The problem at this site on ribonuclease VapC from Bacteroidota is covering a largely helical surface where aliphatic and aromatic side chains sit among polar and charged ones. A binder has to bury the greasy parts without leaving polar groups cut off from both water and a hydrogen-bond partner.

Target sequence: MDKKALILCDTNIIVDYFREDPTIRKELDHIGFDRLSISAVTEAELYQGMYKKETRATKELINKFSIIHIDKYISQRFTQLLFEYYGGRLLIGDAAIAATALDMDLQLYTRNTKDFKFIKGIRLYKPKTNKIPTGH

Starting design, a 71-residue minibinder: QFPLVPENVEDGEEAYAELERLVREMIELALKGKKEDRERIREIYREIIKIAAPPMYPFFRSLYELAMNML

A model of the two together, with the target as the first chain:
Amino acid sequence: MDKKALILCDTNIIVDYFREDPTIRKELDHIGFDRLSISAVTEAELYQGMYKKETRATKELINKFSIIHIDKYISQRFTQLLFEYYGGRLLIGDAAIAATALDMDLQLYTRNTKDFKFIKGIRLYKPKTNKIPTGH
Amino acid sequence: QFPLVPENVEDGEEAYAELERLVREMIELALKGKKEDRERIREIYREIIKIAAPPMYPFFRSLYELAMNML
Repeated sequence: MDKKALILCDTNIIVDYFREDPTIRKELDHIGFDRLSISAVTEAELYQGMYKKETRATKELINKFSIIHIDKYISQRFTQLLFEYYGGRLLIGDAAIAATALDMDLQLYTRNTKDFKFIKGIRLYKPKTNKIPTGH
Repeated sequence: QFPLVPENVEDGEEAYAELERLVREMIELALKGKKEDRERIREIYREIIKIAAPPMYPFFRSLYELAMNML
């Protein structure tokens, strides 16, 4: 069986997919959901941030992704990042996502690359698809 | 109540800012390494848990444990 490397999506990528952003939908469809993952933290953020009428659709979307649960190793990496980048620009939410990507050796797909690119060892996923023509 | 790390939810911004402040204070106290700050770190941890969503608990437990070991 071909074991494919997972790509970790941050919460905004999933929100954009849900809202039918054509660039994000094209890219995630290109990657394939068997290669896509989100953190359990992202799962919780999606339920918190979506309207109650959207709960079923949100659950259906979340079920397409591999869910990465928080274990002691990811938690320890989170703590290491906070101390290493103390006084800088690493926010606790970004540290949680970065810790997951680093510990699991995943590429991180985010639109906010400036919030992560300074983290030693982080691998940022580069989109592969062309921008969807707007029909000018 | 899920005070996660939201990037653009207004209520989440207030919860996030408070978590950031509490985490910063805990790290500062841990870096000072003074045993008399142990109870203050415990208080900060209790406040973090009141705000944080349950999926974040393993992260903050790890932070708390290291901070206490540095004293």

Every structure and binding change here comes from computational prediction, with nothing measured at the bench.

## Round 1: R24->H + F59->H

Binder R24, on helix 1, grazes target Y86 and G87. Binder F59, on helix 3, sits among target I70, I74, S75, F78 and A96. Introducing these edits is predicted to lower binding sharply.

The pose shifts, H24 finds no stable partner, H59 only brushes target I92, and binder E28 loses target Y86. A polar imidazole probably suits this greasy pocket poorly, though either edit could contribute.

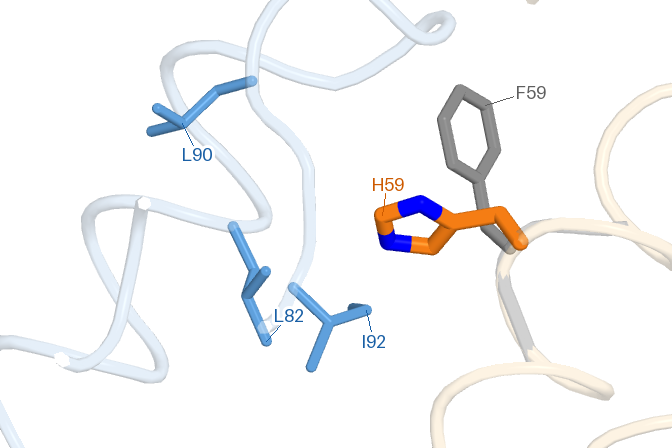
F59->H near target L82, L90 and I92, old binder overlaid on the new pose, with the old side chain gray, the new one orange and target residues blue. These views use one predicted model apiece and draw its polar contacts as dashes; the text follows the consensus of the predictions, so the two can differ.

## Round 2: L4->N + F59->I

Binder L4, in the N-terminal loop, has no lasting target contact, while F59 fills the pocket. When both are replaced, predicted binding is essentially unchanged, so the starting design stays.

N4 is also unengaged. In a shifted pose, I59 keeps target I70, S75 and F78 and makes a backbone hydrogen bond to S75. An aliphatic side chain can apparently serve here.

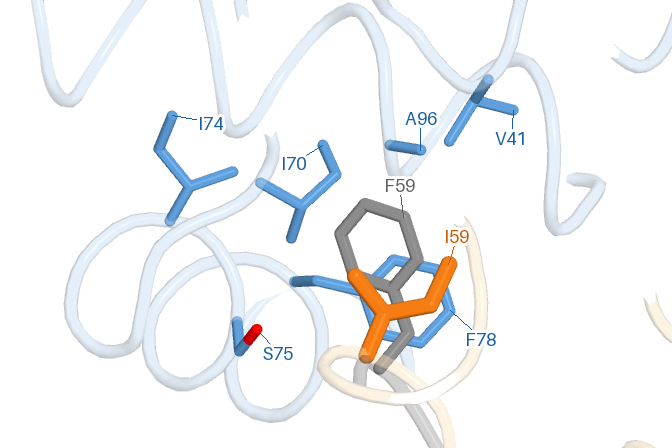
F59->I among target V41, I70, I74, S75, F78 and A96.

## Round 3: I27->W + M56->W

Binder I27, on helix 1, lies against target L82, F83 and Y86, and M56, on helix 3, meets target V41. The modeling suggests that this pair loosens binding greatly.

No reliable complex emerges, so there are no new contacts to read. One or both indoles may be too bulky for surfaces that already fit together.

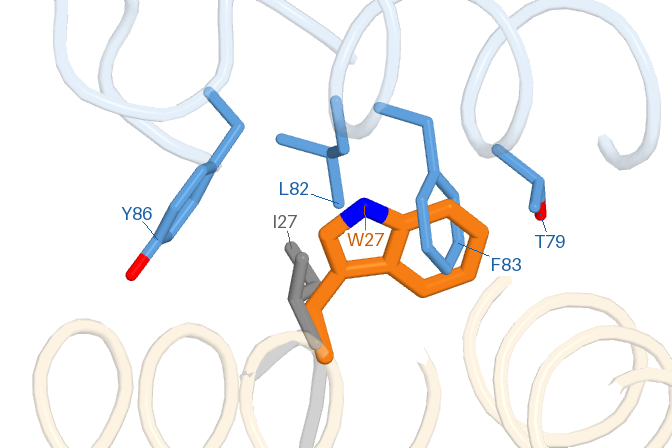
I27->W overlaid on the earlier pose, by target T79, L82, F83 and Y86.

## Round 4: Y16->V + E20->F

On helix 1, binder Y16 touches target I92, while E20 rests on target L91 and I92 and hydrogen-bonds to the I92 backbone. This variant is predicted to badly underperform the working design.

Again the binder cannot be placed reliably. Phenylalanine has no side-chain hydrogen bonding and valine has less reach than tyrosine, so either could undo the grip on I92.

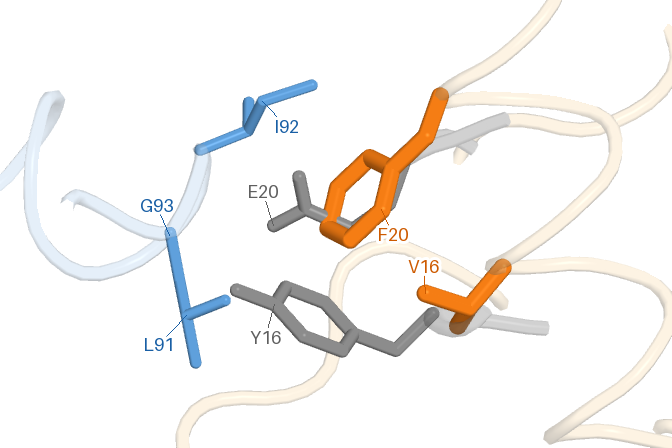
Y16->V + E20->F near target L91, I92 and G93.

## Round 5: P55->K

Binder P55, on helix 3, sits against target V41 and A44. The edit leaves a weaker predicted binder.

K55 only skims target E43 and I70, and binder Y16 and L19 lose target I92. A long, charged side chain seems a poor match for this small nonpolar patch.

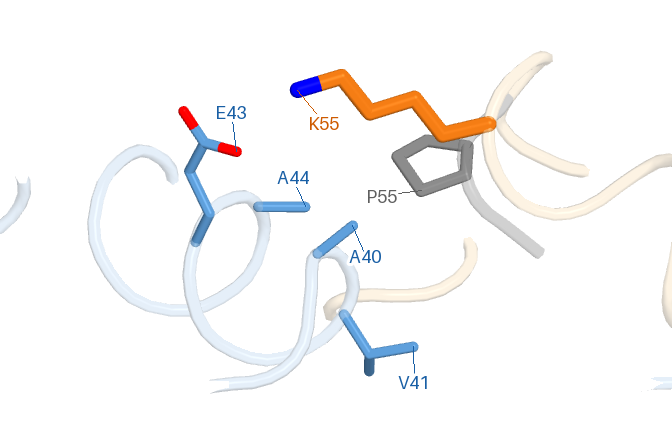
P55->K beside target A40, V41, E43 and A44.

## Round 6: V5->F + R24->Y

Binder V5, in the loop, has no consistent partner, and R24 just reaches target Y86 and G87. Introducing these edits is expected to raise binding, and the variant becomes the working design.

F5 lies against target Q48 and hydrogen-bonds to it through the backbone. Y24 meets target Y86 and hydrogen-bonds to the target L90 backbone. Either may outweigh what is lost: binder Y16 and L19 leave target I92, and E20 leaves target L91.

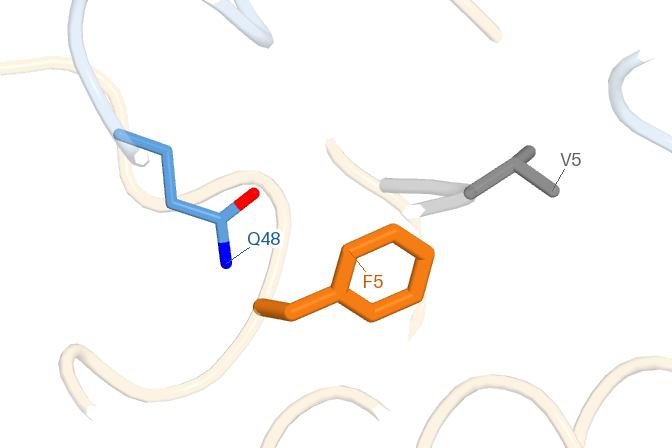
V5->F by target Q48, with the old binder overlaid on the new pose.

## Round 7: E20->D + F59->Y

Binder E20 now touches target I92, and F59 occupies its usual pocket. With both edits in the working design, predicted binding is weakened.

Y59 keeps the pocket, adds target V41, and hydrogen-bonds to target T100 and the A96 backbone. D20 meets target L91 and I92, bonding to the latter's backbone, while binder Y16 gains target E45 and I92. These gains don't explain the decline, though burying a hydroxyl may cost more than its hydrogen bonds repay.

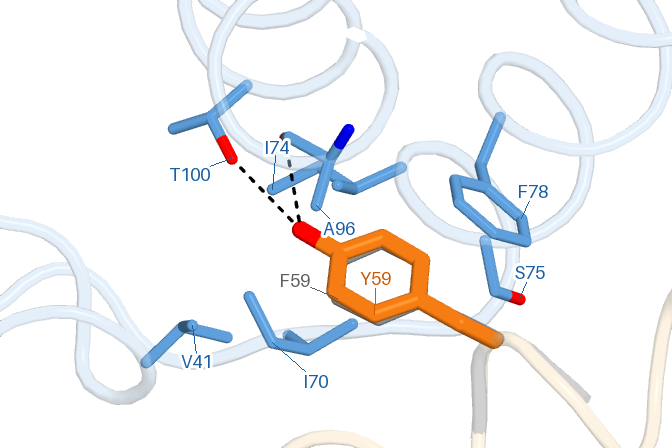
F59->Y among target V41, I70, I74, S75, F78, A96 and T100.

## Round 8: F5->V + L31->K

Binder F5 contacts target Q48, and L31, on helix 1, covers target F83 and Y86. The modeled complex suggests no real change in binding, so neither edit is kept.

V5 retains the backbone hydrogen bond to Q48, and K31 still meets both rings, presumably through its methylenes. Binder Y24 and P58 lose their hydrogen bonds to target L90 and S75, apparently at little net cost.

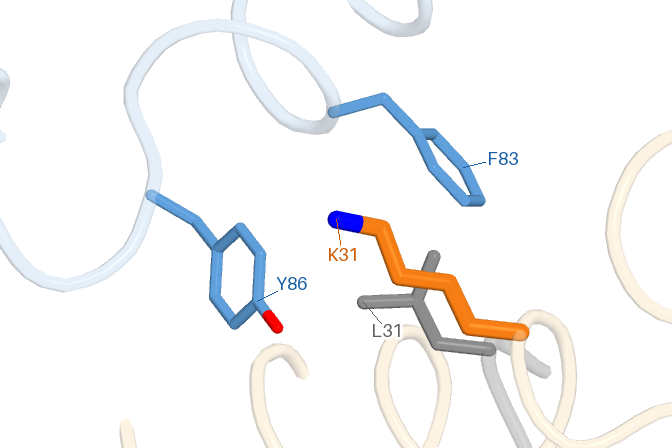
L31->K against target F83 and Y86.

## Round 9: Y24->R

Binder Y24 leans on target Y86 and hydrogen-bonds to the target L90 backbone. Restoring arginine is predicted to outperform the working design, and the edit is kept.

R24 stays against Y86 as the pose shifts. Binder L4 loses target E45, but E20 regains target L91 and its hydrogen bond to the I92 backbone, perhaps because helix 1 settles better. V5->F is now the only difference from the start, so it earns credit for the predicted gain so far.

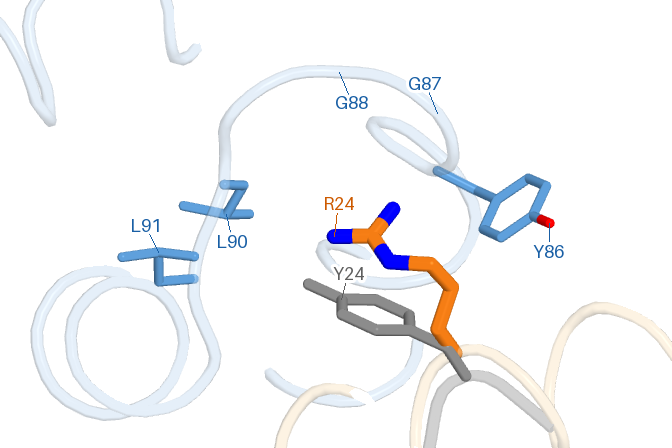
Y24->R beside target Y86, G87, G88, L90 and L91.

## Round 10: F2->L

Binder F2, in the loop, has no regular target contact. The edit leaves an equally good predicted binder and is not adopted.

L2 grazes target E45, while binder F5 loses its contact with target G49. Position 2 seems peripheral.

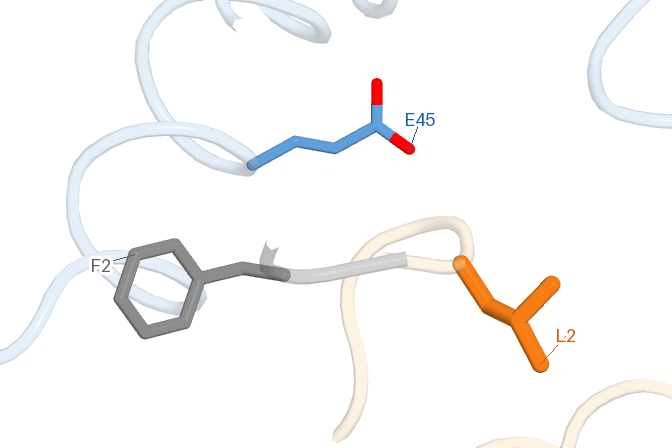
F2->L near target E45, with the old binder overlaid on the new pose.

## Round 11: E28->I + F59->V

Binder E28, on helix 1, rests against target Y86, and F59 fills the pocket. Introducing these edits is predicted to lower binding steeply.

I28 hardly reaches Y86, and binder R24 loses it too. V59 keeps the same partners that I59 had, so its contacts don't explain the difference from round 2. The cause could be valine's smaller volume, the loosened hold on Y86, or both.

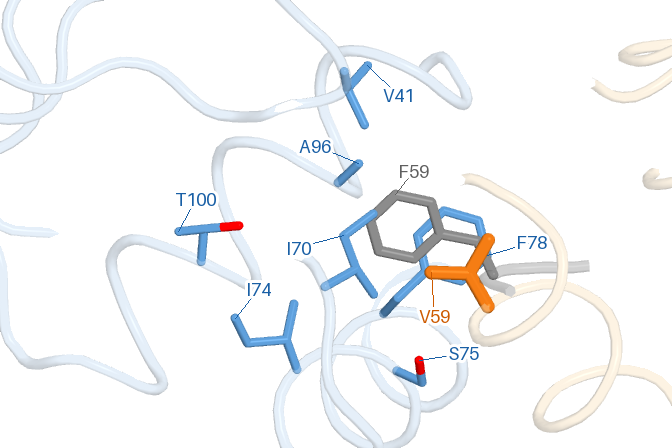
F59->V among target V41, I70, I74, S75, F78, A96 and T100.

## Round 12: F2->E

Binder F2 is again without a firm partner. When glutamate replaces it, predicted binding is essentially unchanged, and F2 stays.

E2 finds no partner either, which fits a solvent-exposed position that tolerates charge.

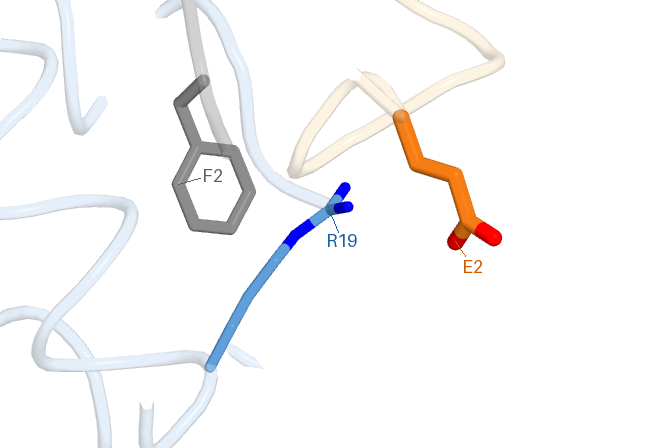
F2->E near target R19, with the old binder overlaid on the new pose.

## Round 13: F5->V + L31->K

This pair returns, now with arginine at binder position 24. F5 lies on target G49, and L31 covers target F83 and Y86. The modeled complex suggests that the edits loosen binding.

V5 only brushes G49, and K31 keeps F83 but loses Y86. In round 8, both positions held their partners, so the cost of these edits appears to depend on the background.

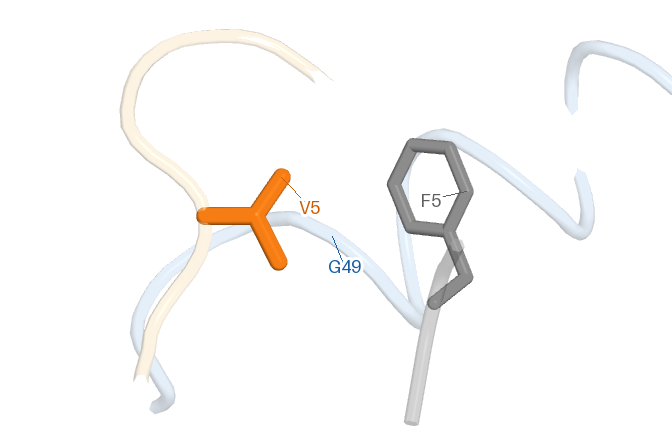
F5->V by target G49, with the old binder overlaid on the new pose.

## Round 14: Q1->H + L63->G

Binder Q1, at the loop's tip, hydrogen-bonds to target N12. L63, on helix 3, nestles against target L82 and F83, with a backbone hydrogen bond to target T79. This variant falls far short of the working design in predicted binding.

H1 makes no lasting contact, G63 keeps only the backbone bond, and binder F5 loses target G49. Glycine is the likelier cause, since it removes hydrophobic cover and tends to destabilize helices, but it is not tested alone.

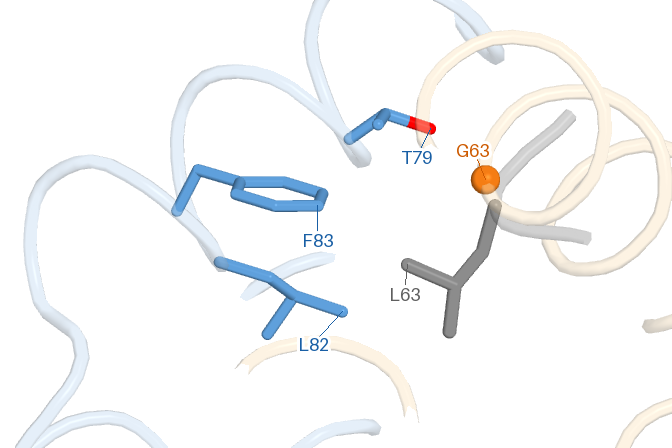
L63->G opposite target T79, L82 and F83.

## Round 15: Y16->F + E20->M

Binder Y16 hydrogen-bonds to the target G93 backbone. E20 lies along target L91 and I92, bonding to the I92 backbone. The edits leave a much weaker predicted binder.

F16 touches L91, and M20 touches L91 and I92, but both hydrogen bonds vanish, as does the one from binder P58 to target S75. Nonpolar contact apparently cannot replace polar partners for this stretch of backbone.

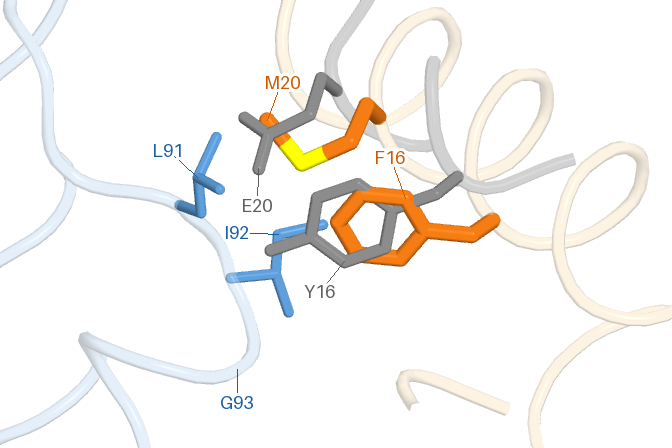
Y16->F + E20->M around target L91, I92 and G93.

## Round 16: P55->A + L66->K

On helix 3, binder P55 meets target V41 and A44, and L66 lies over target T79 and F83. Introducing these edits is predicted to raise binding, and both are kept.

A55 lightly touches target A40, V41, A44 and I70, while K66 retains T79 and F83. The contacts don't explain the gain. Alanine may let the helix settle, or lysine may cover the same surface with its charge in water.

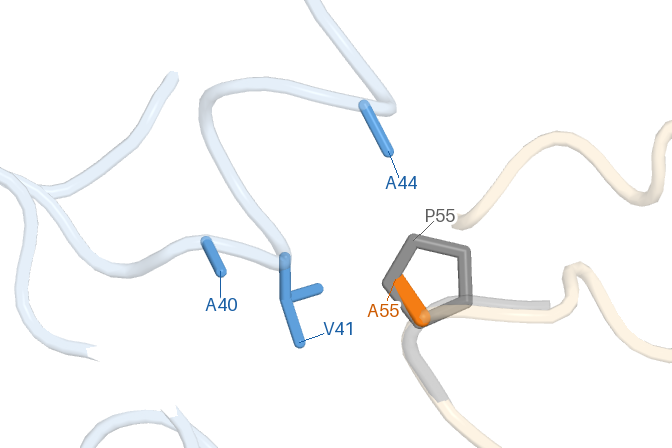
P55->A beside target A40, V41 and A44.

## What this target wants

The best design overall carries V5->F + P55->A + L66->K. Its modeled interface is confident, and its predicted binding is far better than the start's.

Final sequence: QFPLFPENVEDGEEAYAELERLVREMIELALKGKKEDRERIREIYREIIKIAAPAMYPFFRSLYEKAMNML

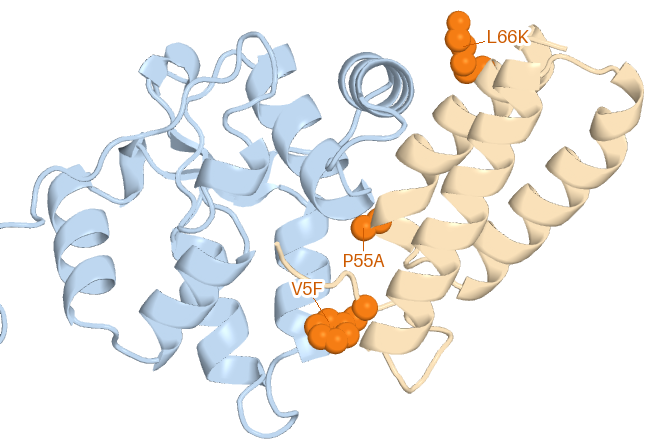
The final complex, target pale blue and binder pale orange, with side chains that differ from the start as orange spheres.

The predictions favor a hydrophobic center with polar anchors. Binder F59 fills the pocket around target I70, I74, F78 and A96, where isoleucine also looks acceptable. Aliphatic I27, L31 and L63 cover the target L82, F83 and Y86 surface, with binder R24 and E28 flanking Y86 and S62 hydrogen-bonding to target S75 and T79. Around target I92, the favored arrangement is nonpolar L19, V23 and F60 plus Y16 and E20, which satisfy the target backbone. Toward the edges, the predictions favor phenylalanine at binder position 5 and a small residue at 55, accept lysine at 66, and care little about position 2.

They disfavor lysine at 55 and prefer arginine to tyrosine at 24. On the less certain evidence of paired edits, they also argue against tryptophans at 27 and 56, histidine, tyrosine or valine at 59, glycine at 63, and stripping the polar groups from 16 and 20.